A minibinder against a Methanoculleus protein adenylyltransferase

A phenylalanine on one of the target's helices marked this site, with acidic residues farther along the helix and a strand nearby. The target was a protein adenylyltransferase from Methanoculleus, possibly a single domain of it, and its partner was a 94-residue minibinder. Every structure and effect on binding here was computed, so each was presumably a reasonable guess, but none was measured.

The target sequence was: MAARTQCEEKSIFVTRLEAVLPLLRERFGVTKIGIFGSTARGDDWPESDVDVLVELSPDHLTFRNFMALADFLEELYGRKVDLLTVGGLDPLIQQDVEGEVVWCEA

The binder began as: QKLSKKYIDIIRDLLDQLIEEIVKGNATADEIRDLAERFAQRIKSEFGGDEIPEEIARFLKEDIAEYVKERGDINPQGLFSFLRRRLKKILRRQ

Modelled complex:
């Protein structure tokens, strides 16, 4: 089953990520990033956490960089961000998350 | 007990080193617990004595090892979000 993009229009959360994608690549080593969870489905609450899935280049795969990226994203969105890496997904939820994620386009 | 930005940065650096050592091949929960104990002592030394908050000490000595035990293997990337969530909870209580 292909991931559904309901009403064609990108989430504001995805659009804001795409606007800063060059910075994310250069500063944090982001190779792939996307939104999942309630914000991807468009049924989020104003105070809902933003669920973000990311791949980092090997040279940037450090806890310090992960924390810095999460902090940047929380400032970008003005909300709590739950940041996960693809390689860090719990196998029990991996299929659900990957089937739901809306990836930013390079 | 208030933690300044300087101490938060020191904790982040030491956790980064801890994770790097876990990745290098210290795979068992017991080895991770021993490594985390050594890092707790280094944090205590960096703070100049006996002011390390009990929650930070427990986090380093217990929570990391329990997380690894519950998952059944070491996945350093899985540790990132676990460590971040736990550390943010601890620091917010300050």
């Amino acid at each position: 089953m292909a991931a559904r993009t309901q009403c064609e229009e990108k989430s504001i959360f995805v659009t804001r990520l795409e606007a800063v994608l060059p910075l994310l690549r250069e500063r944090f080593g982001v190779t792939k990033i996307g939104i999942f969870g309630s914000t991807a489905r468009g049924d989020d609450w104003p105070e809902s956490d933003v669920d973000v899935l990311v791949e980092l280049s090997p040279d940037h795969l450090t806890f310090r960089n992960f924390m810095a990226l999460a902090d940047f994203l929380e400032e970008l969105y003005g909300r709590k961000v739950d940041l996960l890496t693809v390689g860090g997904l719990d196998p029990l939820i991996q299929q659900d998350v990957e089937g739901e994620v809306v990836w930013c386009e390079a | 007990q208030k933690l300044s930005k300087k101490y938060i940065d020191i904790i982040r650096d030491l956790l980064d080193q801890l994770i790097e050592e876990i990745v290098k091949g210290n795979a068992t929960a017991d080895e991770i617990r021993d490594l985390a104990e050594r890092f707790a002592q280094r944090i205590k030394s960096e703070f100049g004595g006996d002011e390390i908050p009990e929650e930070i000490a427990r986090f380093l000595k217990e929570d990391i090892a329990e997380y690894v035990k519950e998952r059944g293997d070491i996945n350093p990337q899985g540790l990132f979000s676990f460590l971040r969530r736990r550390l943010k909870k601890i620091l917010r209580r300050q």

That phenylalanine, Phe63, lay against Leu15 and Ile19 from the binder's first helix and Phe80 and Leu83 from its fourth. Around them, binder Arg12, Asp13 and Arg85 paired with target Asp71, Arg64 and Asp82, respectively. Each round altered the working design, meaning the best so far, and only improvements were carried forward.

In the first round, with Lys88Arg made in the binder, predicted recognition of the target continued essentially unaltered. Both side chains reached from the fourth helix to form a salt bridge with target Glu74. Arginine also approached the positive charge of target Lys80, which may have offset any benefit. Lysine stayed.

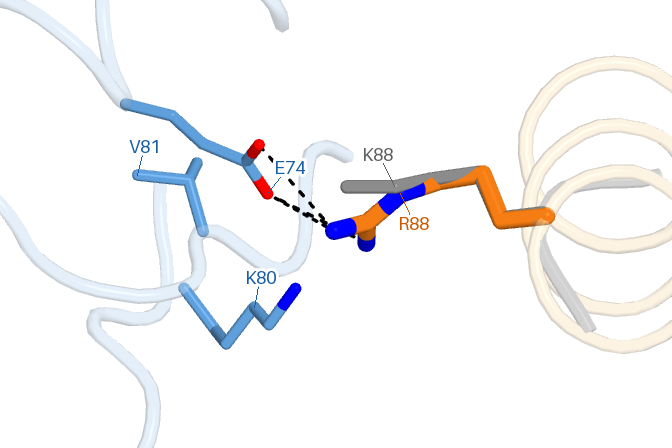
Lys88Arg is shown near target Glu74, Lys80 and Val81, with the old side chain gray, the new one orange and target residues blue. Here and below, any dashes link polar atoms that lie close in one sampled model; the text goes by what most predictions agree on, which may be fewer bonds.

The variant with Phe80Leu and Leu83Asp was predicted to lose a great deal of affinity. Binder Phe80 had nestled among target Leu61, Thr62, Phe63 and Phe66, with Leu83 also against Phe63. No reliable bound arrangement emerged afterward. Shrinking one hydrophobic side chain and charging its neighbor could have spoiled this patch, though the effects could not be separated.

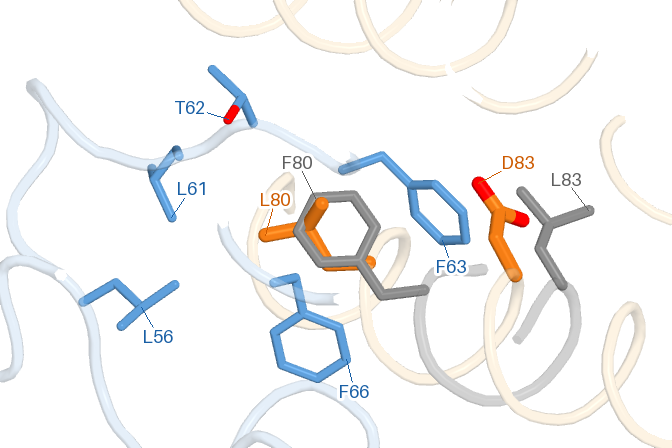
Phe80Leu and Leu83Asp are shown with target Leu61, Thr62, Phe63 and Phe66.

Under Phe80Trp and Ser81Leu, the modelled interface became far weaker. Again the binder could not be placed with any certainty. Its Ser81 had only grazed target Phe66, Leu83 and Leu84. Both replacements added bulk, so crowding by either was a plausible cause.

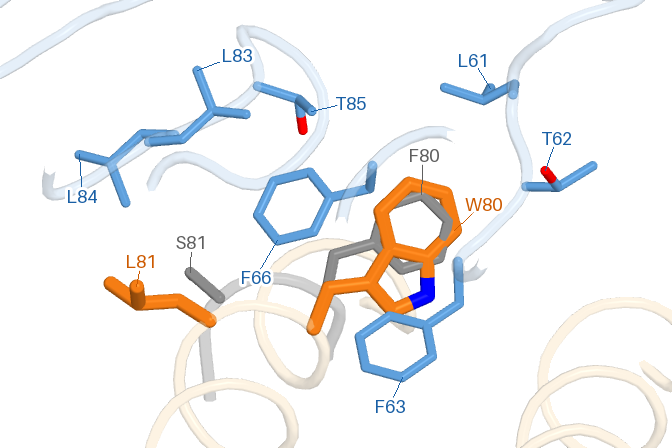
Phe80Trp and Ser81Leu are shown with target Phe63, Phe66, Leu83 and Leu84.

Ser81Asp seemed to diminish predicted affinity, and was set aside. The aspartate rested against target Leu84 and hydrogen-bonded to the backbone of target Thr85, while binder Lys88 gained a bond to the backbone of target Val81. These added contacts did not explain the loss.

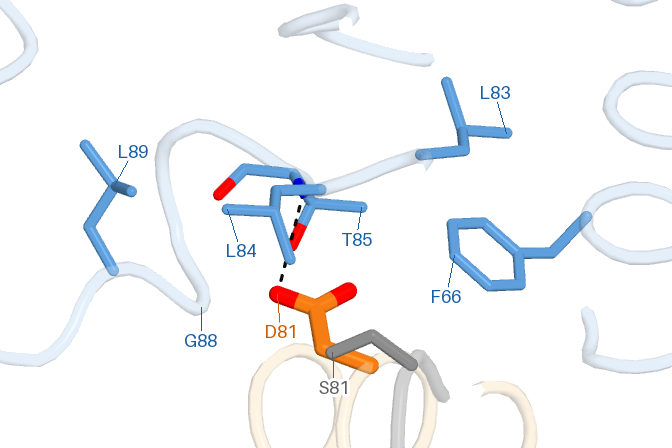
Ser81Asp is shown with target Phe66, Leu84 and Thr85.

Next came Glu21Gln, expected to bind about as tightly as the working design. This first-helix position made no lasting contact with the target in either form, so its charge probably mattered little. Glutamate remained.

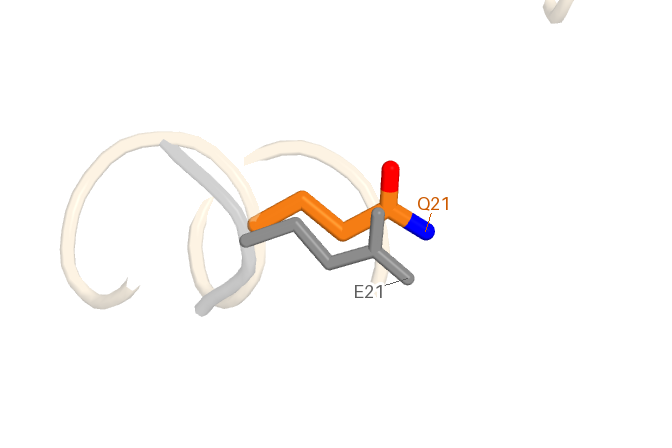
Glu21Gln is shown with no target residue close enough to draw.

The prediction for Phe47Leu with Gln77His was a gain in binding. Position 47, in the second helix, had no stable target contact before or after. In the fourth helix, histidine preserved glutamine's packing against target Leu61, Thr85 and Gly87 and its hydrogen bond to Thr85, but lost the bond to the Gly87 backbone. Elsewhere, binder Asp16 gained a salt bridge to target Arg64. Neither replacement could be credited alone, and both entered the working design.

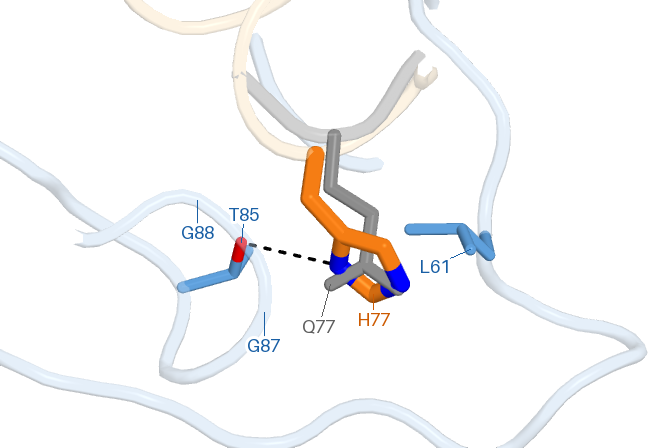
Gln77His is shown with target Leu61, Thr85 and Gly87.

When Arg12Asp was made, predicted recognition deteriorated. The arginine had lain against target Met67 and paired with Asp71. Aspartate instead engaged target Phe63 and Arg64, bonding to their backbones and pairing with the Arg64 side chain. Reversing the charge apparently favored a shifted pose whose new contacts did not repay the old ones.

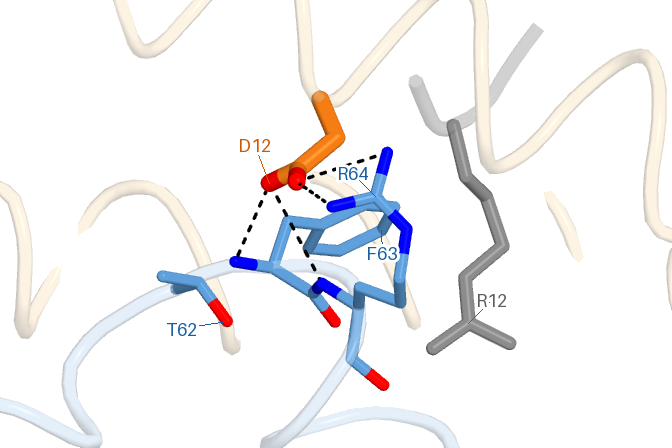
Arg12Asp is shown with target Thr62, Phe63 and Arg64, the old binder superimposed on the new pose.

The variant combining Arg84Gly and Lys88Arg gained affinity in the computation. Binder Arg84 had stretched across target Phe66, Met67 and Ala70 to reach Glu74 and the Val81 backbone, whereas glycine scarcely met the target. Arg88 now lay along target Met67, Ala70 and Asp71, bonded to the Met67 backbone and paired with both Asp71 and Glu74. Binder Ser81 settled against target Leu84 and Thr85, and binder Leu87 against Phe63, although His77 lost a hydrogen bond to Thr85. Since Lys88Arg alone had changed little, removing the long side chain at 84 may have cleared room for it. Both were kept.

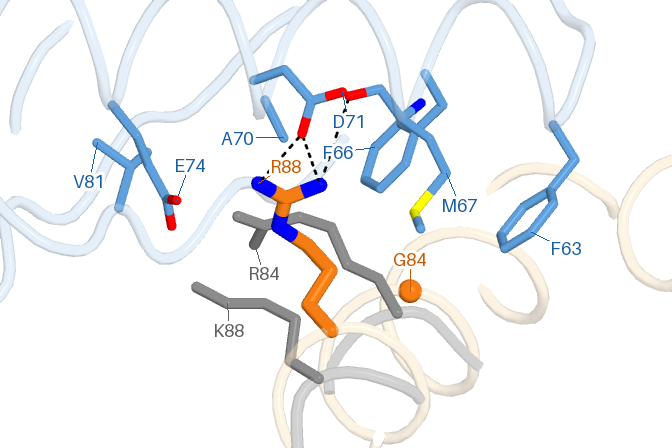
Arg84Gly and Lys88Arg are shown with target Phe66, Met67, Ala70, Asp71 and Glu74.

Under Arg85Gln and Arg88Met, the predicted interface became weaker. Glutamine still touched target Asp82, and methionine still covered target Met67, Ala70 and Asp71, but the salt bridges from both positions vanished, as did the bond to the Met67 backbone. Packing alone seemed a poor substitute for positive charge on this acidic surface.

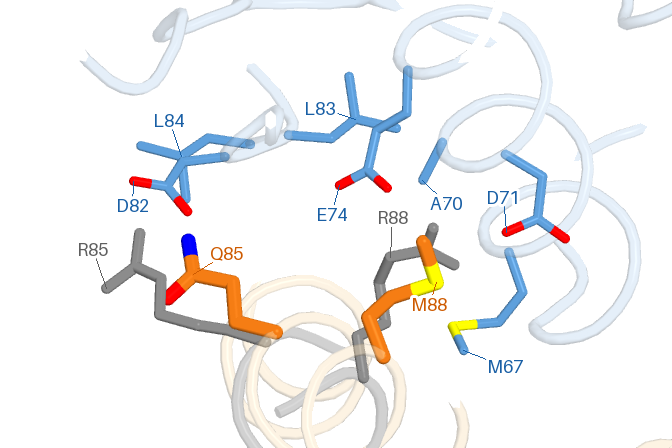
Arg85Gln and Arg88Met are shown with target Met67, Asp71, Glu74 and Asp82.

Arg92Phe appeared to diminish computed affinity sharply. In the working design, Arg92, near the end of the fourth helix, paired with target Glu74 and leaned against target Lys80 despite their like charges. Phenylalanine merely brushed that lysine, and binder Arg88 lost its bond to the Met67 backbone. The missing salt bridge was a likely contributor.

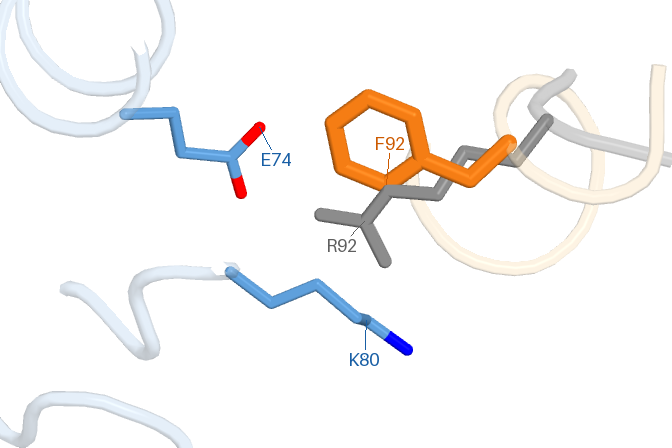
Arg92Phe is shown with target Glu74 and Lys80.

The Asn75Gln variant was expected to bind less tightly than the working design. From a binder loop, asparagine had hydrogen-bonded to the backbone of target Gly87. Glutamine offered the same amide on a longer arm and found no regular partner, suggesting that reach mattered.

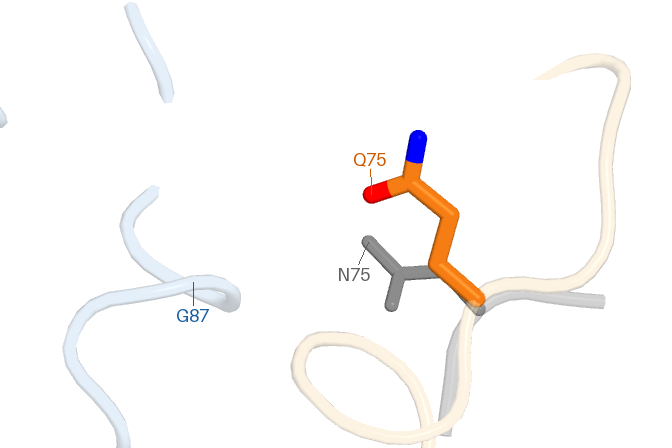
Asn75Gln is shown with target Gly87.

The computed verdict on Arg92Ile was a large loss of binding. Isoleucine only skimmed target Glu74, giving up both the salt bridge and the packing against target Lys80. An aromatic and a branched hydrophobic residue had now fared alike, pointing to a need for length and positive charge.

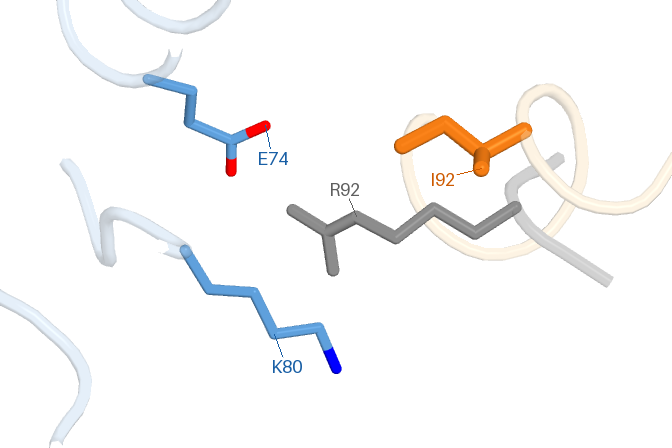
Arg92Ile is shown with target Glu74 and Lys80.

With Asp16Arg and Phe80Ile made together, modelled recognition deteriorated severely. Binder position 16 traded its salt bridge with target Arg64 for contact with Phe63, and binder Asp13 lost its bridge to Arg64 too. Isoleucine touched the same target residues as phenylalanine had. Charge repulsion, a poorer fit without the ring, or both could have been responsible.

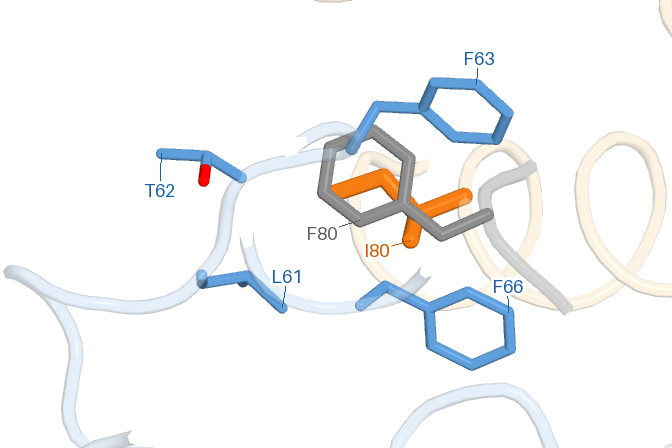
Phe80Ile is shown with target Leu61, Thr62, Phe63 and Phe66.

The variant carrying Arg12Glu and Asn75Ser lost much of its predicted affinity. Glutamate still touched target Met67 but no longer paired with Asp71, and serine did not hold the bond to target Gly87. Target Arg64 also exchanged binder Asp16 for Asp9. Both altered positions had been sensitive on their own, so each may have contributed.

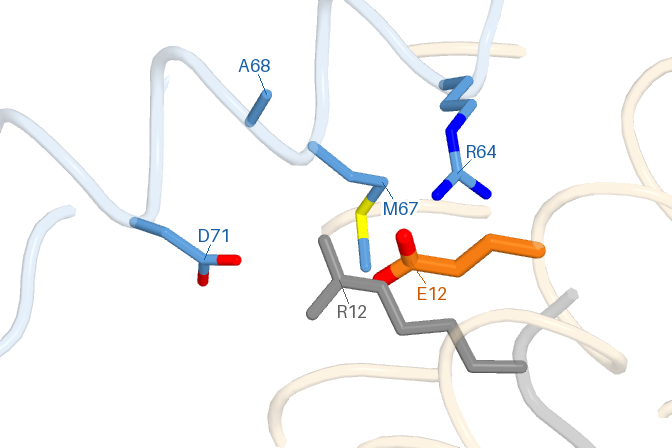
Arg12Glu is shown with target Arg64, Met67 and Asp71.

Under Ile19Phe and Gly84Ala, the computed interface became much weaker. The larger residue at 19 almost lost touch with target Phe63, while alanine met target Phe63 and Phe66. Binder Arg12 and Asp16 lost their salt bridges to Asp71 and Arg64. Extra bulk at either position may have nudged the first helix out of place.

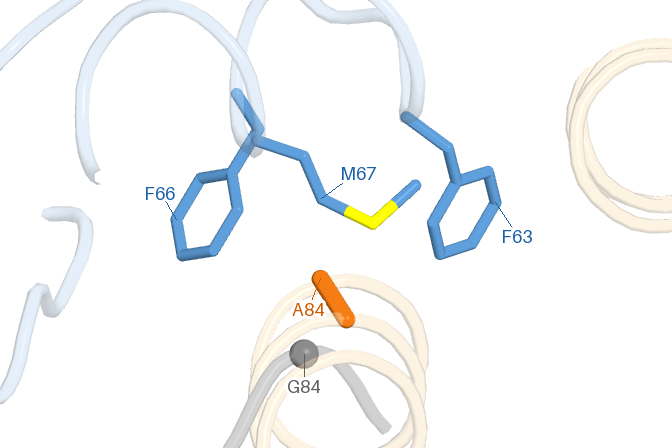
Gly84Ala is shown with target Phe63, Phe66 and Met67.

Leu83Asn seemed to reduce modelled affinity. By then this binder leucine made only glancing contact with target Phe63, and asparagine made none that persisted. Binder Asn75, His77 and Leu87 also lost contacts with target Gly87, Thr85 and Met67, respectively, so the leucine may have helped to seat the fourth helix.

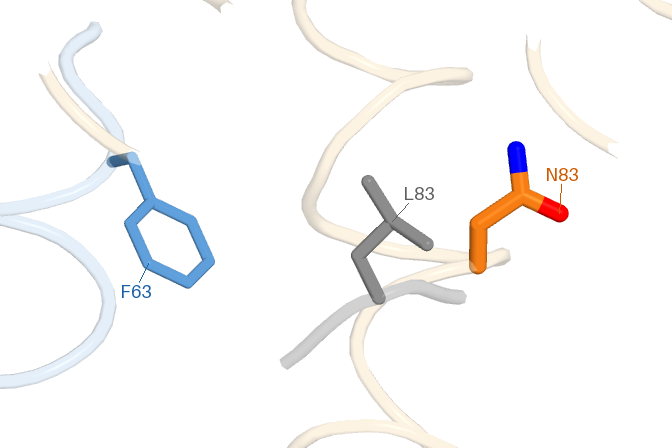
Leu83Asn is shown with target Phe63.

Ser81Asp then came up again, and was predicted to bind more tightly than the working design. Aspartate retained serine's contact with target Leu84 and its bond to the Thr85 backbone, while adding packing against Thr85 and a hydrogen bond to its side chain. The same replacement had been unfavorable in the fourth round. Perhaps the intervening changes, which had already brought position 81 against the strand, now let the carboxylate bond well enough to repay the cost of shedding water. It was kept.

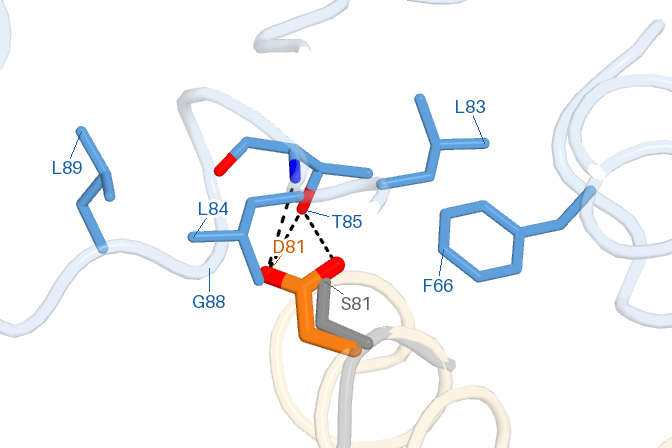
Ser81Asp is shown with target Leu84, Thr85 and Gly88.

The prediction for Gly78Ser was a gain in binding, and it joined the working design. Both residues only grazed target Gly88, so the local contacts offered no explanation. Elsewhere, binder Glu20 reached target Thr62 and the Phe63 backbone, and binder Arg92 bonded to the backbone of target Val81, while Arg12 left Met67. Replacing a flexible glycine may have steadied the fourth helix.

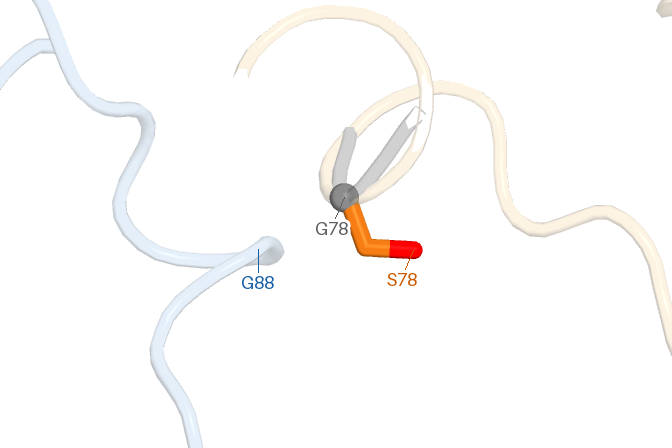
Gly78Ser is shown with target Gly88.

That round gave the best design overall, with a confidently modelled interface and far better predicted binding than the start. It carried Phe47Leu, Gln77His, Gly78Ser, Ser81Asp, Arg84Gly and Lys88Arg.

Its sequence was: QKLSKKYIDIIRDLLDQLIEEIVKGNATADEIRDLAERFAQRIKSELGGDEIPEEIARFLKEDIAEYVKERGDINPHSLFDFLGRRLRKILRRQ

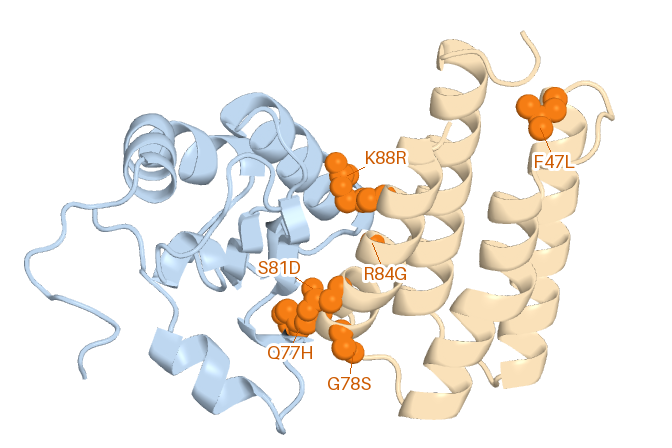
The whole final complex is shown with the target pale blue, the binder pale orange and side chains that differ from the start as orange spheres.

So what did this target want? The predictions favored a close hydrophobic fit around its Phe63, supplied by binder Ile19, Phe80 and Leu87, with Leu83 in support. Around that center they favored complementary charges: binder arginines at 12, 88 and 92 facing target Asp71 and Glu74, another at 85 facing Asp82, and aspartates at 13 and 16 facing Arg64. Near target Thr85 and Gly87, they favored binder Asn75, His77 and Ser78, with Asp81 helping only in the later setting that included Gly84 and Arg88.

The predictions argued against an acid at binder position 12, hydrophobic residues at 92, a polar residue at 83 and a longer amide at 75. On the less certain evidence of paired replacements, they also discouraged exchanging Phe80, adding bulk at 19 and 84, reversing the charge at 16, and neutralizing the arginines at 85 and 88.